# Reading the interface of a minibinder for glycine cleavage H protein

The starting design is a 93-residue minibinder that lays a strand along the lipoyl-binding domain of the glycine cleavage system H protein from Bordetella avium. Nothing here was made or tested in a lab: all structures and effects on binding are predictions.

Target sequence: VFVVGITENAQDQLGDLVFVGDVSVGANLKAGETAGVVESVKAASDIYAPVDGVIVAFNDELEANPNLINESAFTAWIFKIK

Starting binder: GKIYVEWMILPDGELIAFFFVGNHVFVDPPPKGDLSKNEGDSLVRRYEKFKKLDEKQIKRIKIIIKNLEKMKEKDPKIIERIIKRLKELLASQ

The predicted pose of the binder on its target:
Amino acid sequence: VFVVGITENAQDQLGDLVFVGDVSVGANLKAGETAGVVESVKAASDIYAPVDGVIVAFNDELEANPNLINESAFTAWIFKIK
Amino acid sequence: GKIYVEWMILPDGELIAFFFVGNHVFVDPPPKGDLSKNEGDSLVRRYEKFKKLDEKQIKRIKIIIKNLEKMKEKDPKIIERIIKRLKELLASQ
């Protein structure tokens, strides 16, 4: 199981996040396919599957508190893929 | 621990890096959008460009408004303006 987030650089370039979502638990993805979306006031980014697999978890704390990623990108994981 | 970097070319030709640290992966996608700092906010423009918003976009905007309400004290004038414009956009649907 891989635990997936964005880099510190990505969160810094985006700025304060206002949305993290569009992650479908149960989806079967190929590496490089869109797994979810993050949005800030300045910009948006798709989050991509790093490997072929099935999304098994979304970090639902991020729906109401997307800024957790800005506080610590290393610990604020977005989804898990198996 | 060691970091392994995997590069991938997306269907649109964009090159993306994935940083593997054990079972943790960090993706470094470039941000997309209007990075202008003018009064017309990049966030609002991302949605104003559509003639009609779909159900998924409407749900997303409602969540964004809720999260912006939590941020108001950081920059009240700018954040309130963005919220107002997003609410107007929803009302026009």

The binder's third strand pairs with the target's backbone at Val3, Gly5 and Thr7, while its first two strands cover the target's Tyr48 and Pro50. A loop then passes the target's Gln13 and Leu14, leading into a first helix beside the target's Glu39 to Ala44. The second helix rests on the target's Val18 and Phe19.

Each round applies several mutations to the parent sequence, the best design so far, and is compared with it. Mutations are always in the binder, and target residues are identified as such.

## The paired strand and its flanks

Round 1, Val27→Met + Arg46→Asp + Tyr47→Ile + Lys70→Trp, is predicted to weaken binding greatly. Met27 keeps the strand pairing, but the other new side chains find no steady partner. Arg46 had formed a salt bridge with the target's Glu39, and Tyr47 a hydrogen bond to it. Removing both and placing a negative charge nearby is a likely cause.

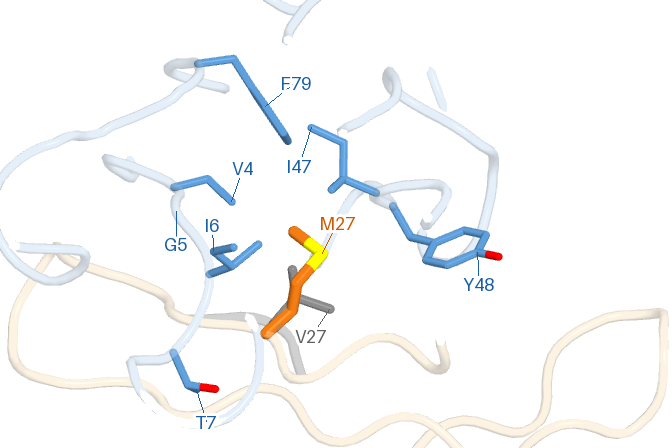
Val27→Met near the target's Ile6, Ile47 and Tyr48, with the old side chain gray, the new one orange and target residues blue. The close-ups each come from a single predicted structure, whose polar contacts are dashed; some don't hold up in repeat predictions, and the text doesn't count them.

In round 2, Met8→Ile + Ile9→Glu + Phe20→Tyr + Pro31→Ile leaves predicted binding about the same. Ile31 retains proline's contacts with the target's Gln13 and Leu14 and also reaches its Ala10. Tyr20 stays against the target's Phe2, trading packing on its Pro50 and Val51 for a hydrogen bond to the Pro50 backbone. Gains and losses may cancel, and the parent sequence stays.

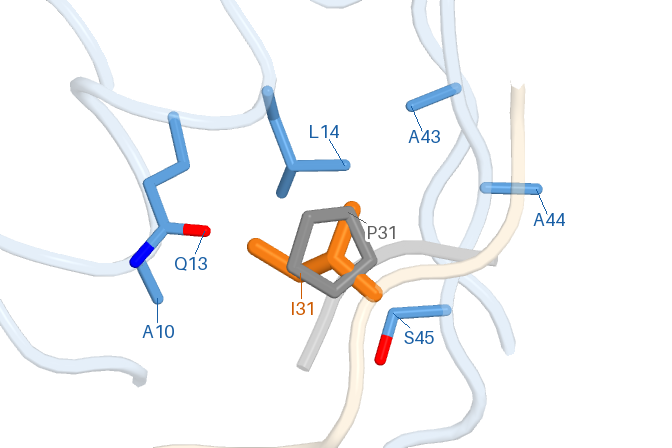
Pro31→Ile beside the target's Ala10, Gln13 and Leu14.

Round 3 brings Phe19→Asp + Pro29→Glu + Leu35→Phe + Lys70→Ile, and is predicted to weaken binding severely. The variant has no reliable placement, so its contacts cannot be read. In the parent, Phe19 touches the target's Thr7 and Pro29 lies on its Ser45 and Tyr48. Acids may be poor substitutes for these nonpolar rings.

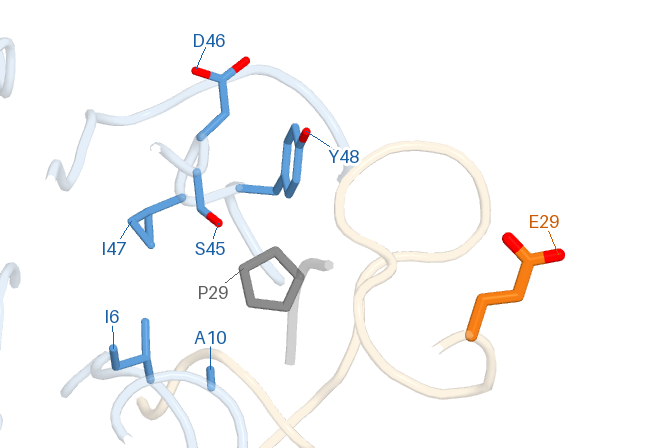
Pro29→Glu, overlaid on the parent's pose, near the target's Ser45, Asp46 and Tyr48.

## The first helix and the sheet

Phe19→Leu + Pro30→Ala + Leu43→Thr + Arg46→Lys, in round 4, is expected to weaken binding sharply. Lys46 keeps the salt bridge with the target's Glu39 but loses arginine's hydrogen bonds to the target backbone at Ser40, Val41 and Ala43. Arginine's broad, branched tip can serve several partners, so charge alone may be insufficient here. Leu19 also leaves the target's Thr7, and Ala30 barely reaches its Ser45.

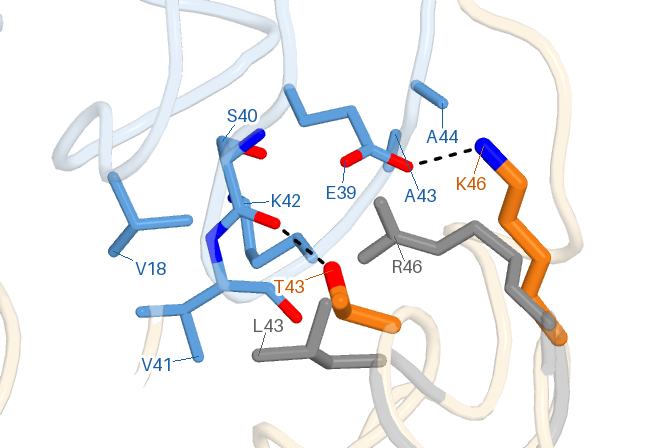
Arg46→Lys and Leu43→Thr beside the target's Glu39, Ser40 and Val41.

Round 5 tries Phe20→Asn + Val27→Ile + Lys56→Arg + Ile63→Pro, which is predicted to weaken binding. Small, polar Asn20 abandons the hydrophobic patch formed by the target's Phe2, Pro50 and Val51. Ile27 preserves the strand pairing, though its packing moves from the target's Ile6 and Ile47 to its Val4 and Tyr48. Proline at 63 may also strain the second helix.

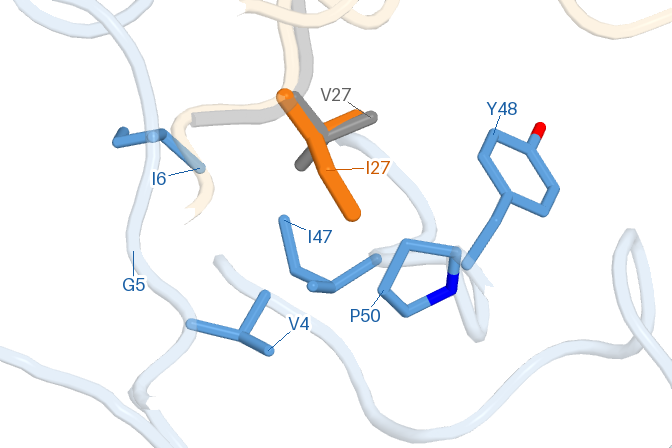
Val27→Ile among the target's Val4, Ile6, Ile47 and Tyr48.

With Phe26→Tyr + Asp34→Ser + Tyr47→Gln + Arg60→Gln, round 6 is predicted to weaken binding drastically. No dependable pose emerges. The parent's Tyr47 and Arg60 both engage the target's Glu39, and Arg60 also pairs with its Asp22. Neutral glutamine cannot replace those salt bridges, which may matter more than the hydroxyl added at 26.

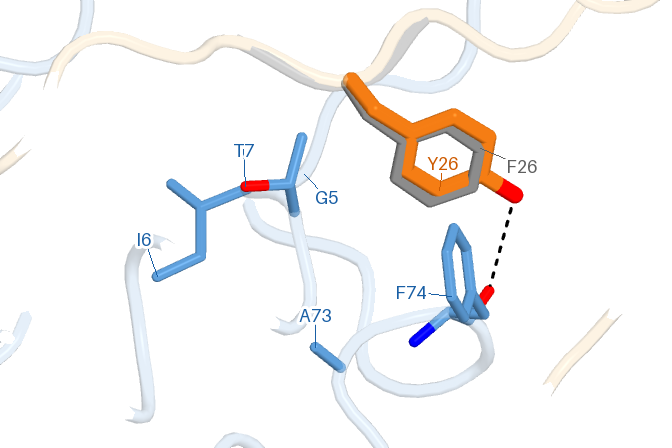
Phe26→Tyr near the target's Ile6, Thr7 and Phe74.

Round 7, Glu14→Gly + Val25→Pro + Val27→Ile + Met71→Arg, is modelled to weaken binding by a wide margin. The binder shifts, and positions 25 and 27 lose their hold on the target's strand. Proline has no backbone NH to donate, so it probably breaks the pairing that Val25 made with the target's Val3 and Gly5. Ile27 kept its own pairing in round 5, making it the lesser suspect.

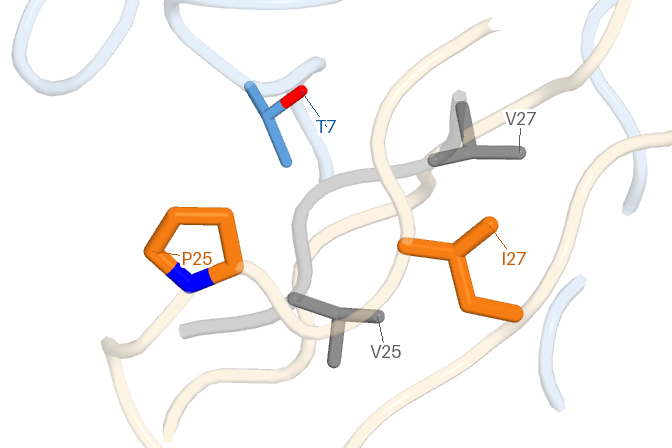
Val25→Pro and Val27→Ile near the target's Thr7, with the old binder overlaid on the new pose.

## The connecting loop and its neighbours

In round 8, Pro29→Arg + Asp34→Glu + Arg46→Phe + Lys70→Phe is predicted to weaken binding heavily. The complex is too uncertain for a contact analysis. Chemically, though, phenylalanine can supply neither Arg46's charge toward the target's Glu39 nor Lys70's hydrogen bond to the target backbone at Ala64.

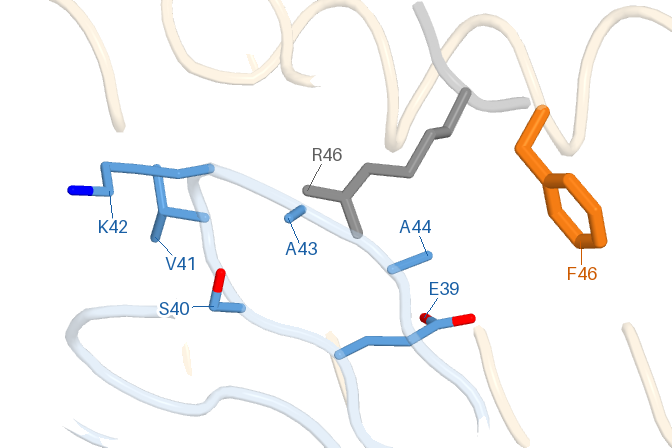
Arg46→Phe beside the target's stretch from Glu39 to Ala44.

Phe19→Arg + Pro31→Glu + Ser42→Ile + Leu43→Phe makes up round 9 and is predicted to weaken binding substantially. This binder also lacks a trustworthy position. The parent's Ser42 and Leu43 sit against the target's Lys42 and Val41, close enough to hydrogen-bond with the backbone. Bulkier residues might crowd that approach, although the new charges at 19 and 31 could equally be responsible.

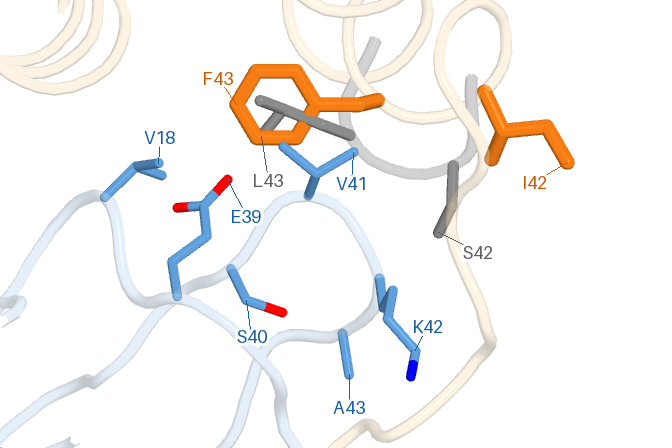
Leu43→Phe and Ser42→Ile near the target's Val41 and Lys42.

Round 10 combines Phe19→Trp + Asn23→Phe + Asp28→Lys + Pro30→Asn and is expected to weaken binding. Trp19 still meets the target's Thr7, and the backbone hydrogen bonds at 23 and 30 survive. Lys28, however, only grazes the target's Thr7 and Asn9, where aspartate had accepted hydrogen bonds. That loss, along with looser packing by Pro29 and Pro31, plausibly explains the result.

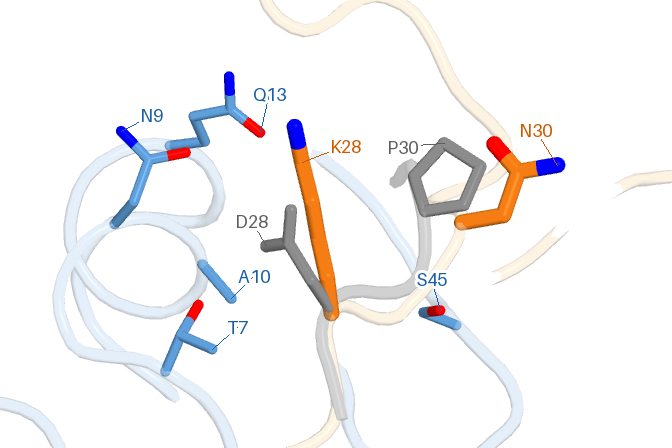
Asp28→Lys and Pro30→Asn near the target's Thr7, Asn9 and Ser45.

Round 11, Phe19→Ser + Phe26→Val + Val27→Gln + Arg46→Val, is predicted to weaken binding considerably. The paired strand holds: Val26 still touches the target's Ile6, Thr7 and Phe74, and Gln27 adds a hydrogen bond to the backbone of its Tyr48. The likelier trouble is that Ser19 and Val46 lose steady contact altogether, removing a ring from the target's Thr7 and the arginine network around its Glu39.

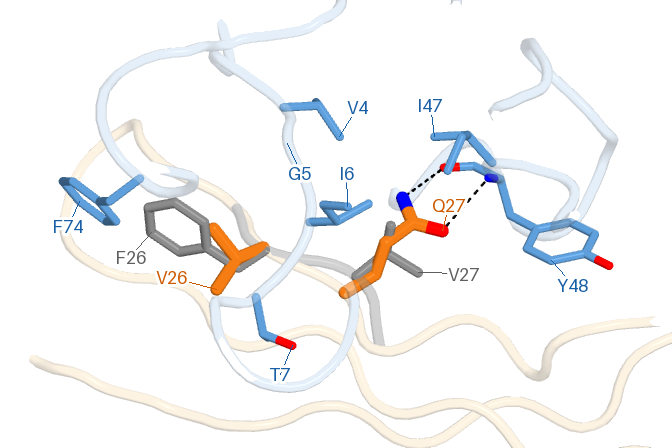
Val27→Gln and Phe26→Val along the target's Gly5, Ile6 and Thr7.

In round 12, Ile9→Glu + Ile16→Val + Pro31→Ile + Lys59→Arg is predicted to strengthen binding, and the variant becomes the parent sequence. Ile31 extends its nonpolar packing to the target's Ala10, Val16 stays on the target's Tyr48, and Glu9 and Arg59 make no steady contact. Ile31 is tempting to credit, but it and Glu9 also appeared in round 2 without a net gain. The contacts do not settle which mutation helps.

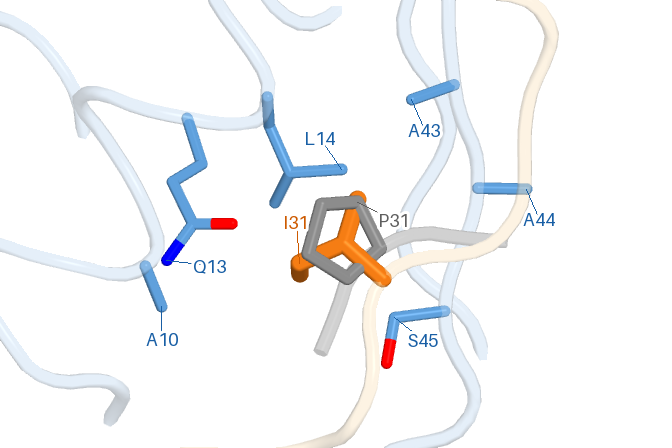
Pro31→Ile against the target's Ala10, Gln13 and Leu14.

## The aromatic side chains of the sheet

Round 13 introduces Phe18→Leu + Phe26→His + Asp28→Glu + Ile79→Asn and is predicted to weaken binding. Glu28 retains the hydrogen bonds to the target's Thr7 and Asn9. Leu18, however, keeps the target's Pro50 while losing its Tyr48 and Ala49, and His26 loses its Ile6. Reduced hydrophobic coverage is a reasonable explanation.

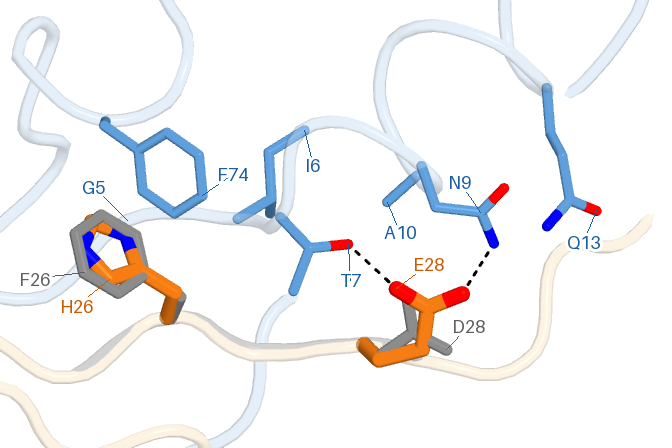
Phe26→His and Asp28→Glu near the target's Ile6, Thr7, Asn9 and Phe74.

Phe18→Trp + Phe26→Met + Glu39→Gln + Met71→Glu, in round 14, is also expected to weaken binding. Trp18 keeps the old contacts, and Met26 spreads onto the target's Gly5 and Ala73, so touching more residues is no guarantee of improvement. Glu71 gives up methionine's contact with the target's Asp16, possibly because the two acids repel.

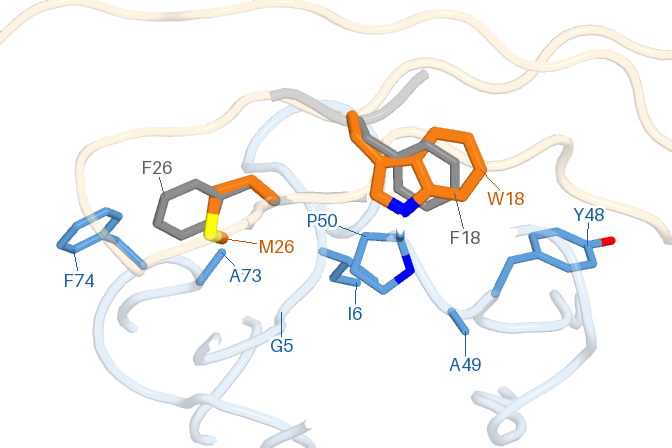
Phe26→Met and Phe18→Trp near the target's Ile6, Tyr48, Pro50 and Phe74.

For round 15, Phe20→His + Phe26→Glu + Leu43→Val + Arg60→Tyr is predicted to weaken binding. His20 leaves the patch around the target's Phe2, much as asparagine did, and Glu26 loses the target's Ile6. Tyr60 hydrogen-bonds to the target's Asp22 but cannot form salt bridges. Val43 barely reaches the target, and the unchanged Arg46 loses its hydrogen bonds to the target backbone, suggesting that it depends on its neighbours for positioning.

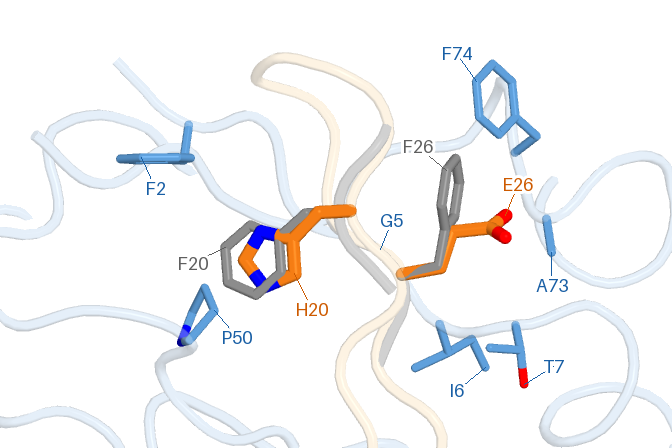
Phe26→Glu and Phe20→His near the target's Phe2, Ile6, Pro50 and Phe74.

## Around the target's Glu39 to Lys42

Round 16, Met8→Leu + Tyr47→Lys + Lys70→Leu + Ile82→Phe, is predicted to weaken binding markedly. Leu8 stays on the target's Ala31, but the other mutated positions lose steady contact and the pose shifts. Despite its complementary charge, Lys47 does not engage the target's Glu39. Tyrosine's combination of ring packing and hydrogen bonding may suit that spot better.

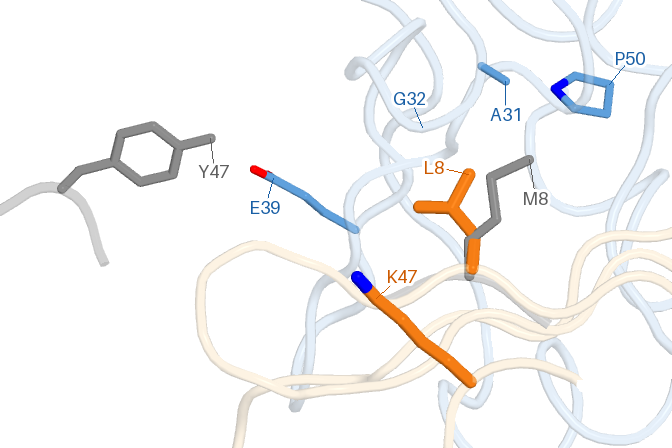
Met8→Leu and Tyr47→Lys near the target's Ala31, Gly32 and Glu39.

Round 17, Gly33→Val + Ser42→Gly + Glu55→Lys + Ile78→Val, is predicted to strengthen binding, so these mutations join the parent sequence. Val33 rests on the target's Lys42, which glycine hardly touched, while Gly42 gives up serine's contacts with that lysine. Asp34 now meets it too, and Leu43 and Arg46 pack on the target's Glu39. Some hydrogen bonds to the target backbone disappear, so the benefit may come from a snugger overall fit. Positions 55 and 78 have no steady contact.

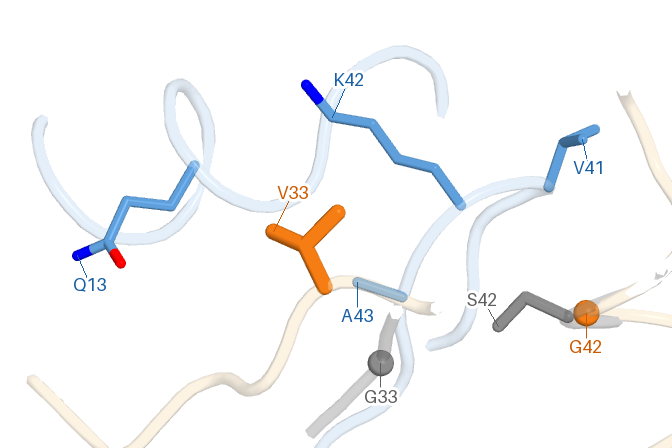
Gly33→Val and Ser42→Gly beside the target's Val41 and Lys42.

In round 18, Pro29→Gln + Val33→Leu + Leu43→Ile + Tyr47→Phe is predicted to weaken binding greatly. Gln29 gains hydrogen bonds to the target's Ser45 and the backbone of its Asp46, and Leu33 stays on its Lys42. Yet Ile43 and Phe47 both pull away from the target's Glu39. Tyrosine's missing hydroxyl and the altered branching at 43 are plausible causes, despite how conservative those swaps look.

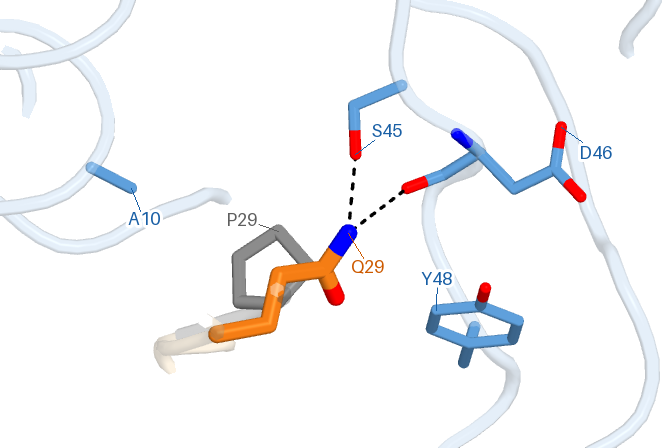
Pro29→Gln near the target's Ser45, Asp46 and Tyr48.

## What this target wants

The best design carries the mutations of rounds 12 and 17: Ile9→Glu + Ile16→Val + Pro31→Ile + Gly33→Val + Ser42→Gly + Glu55→Lys + Lys59→Arg + Ile78→Val. It is predicted to bind far more strongly than the start, with a confidently modelled interface in which Arg59 now forms a salt bridge with the target's Glu63.

Final binder: GKIYVEWMELPDGELVAFFFVGNHVFVDPPIKVDLSKNEGDGLVRRYEKFKKLDKKQIRRIKIIIKNLEKMKEKDPKVIERIIKRLKELLASQ

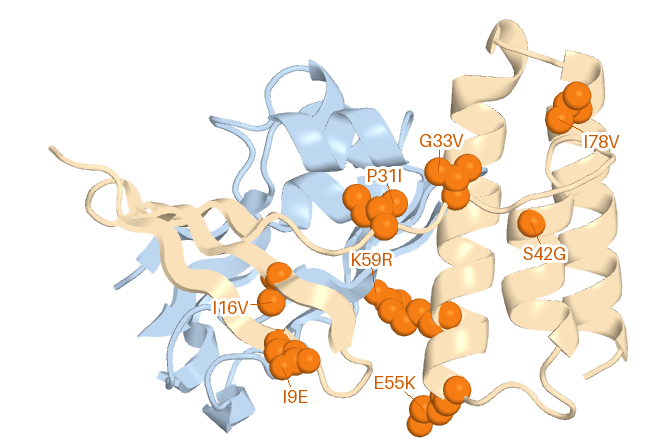
The final complex, with the target pale blue, the binder pale orange and side chains that differ from the start shown as orange spheres.

Because mutations came in groups, advice on single positions is an inference. The predictions favor an unbroken strand pairing through the binder's Val25 and Val27, flanked by aromatic rings at 18, 19, 20 and 26, with Asp28 accepting hydrogen bonds from the target's Thr7 and Asn9. In the loop they favor keeping Pro29 and Pro30, followed by branched nonpolar residues at 31 and 33.

Around the target's Glu39, they favor the binder's Arg46, Tyr47 and Arg60, with Leu43 alongside. Every variant replacing Arg46 or Tyr47 had much weaker predicted binding, as did every variant replacing Lys70, which hydrogen-bonds to the target's backbone. The predictions argue against proline in the paired strand, small or charged replacements for the sheet's aromatic rings, acids facing the target's Asp16 or Glu39, and substitutes at 46 or 47 that keep only part of the original chemistry.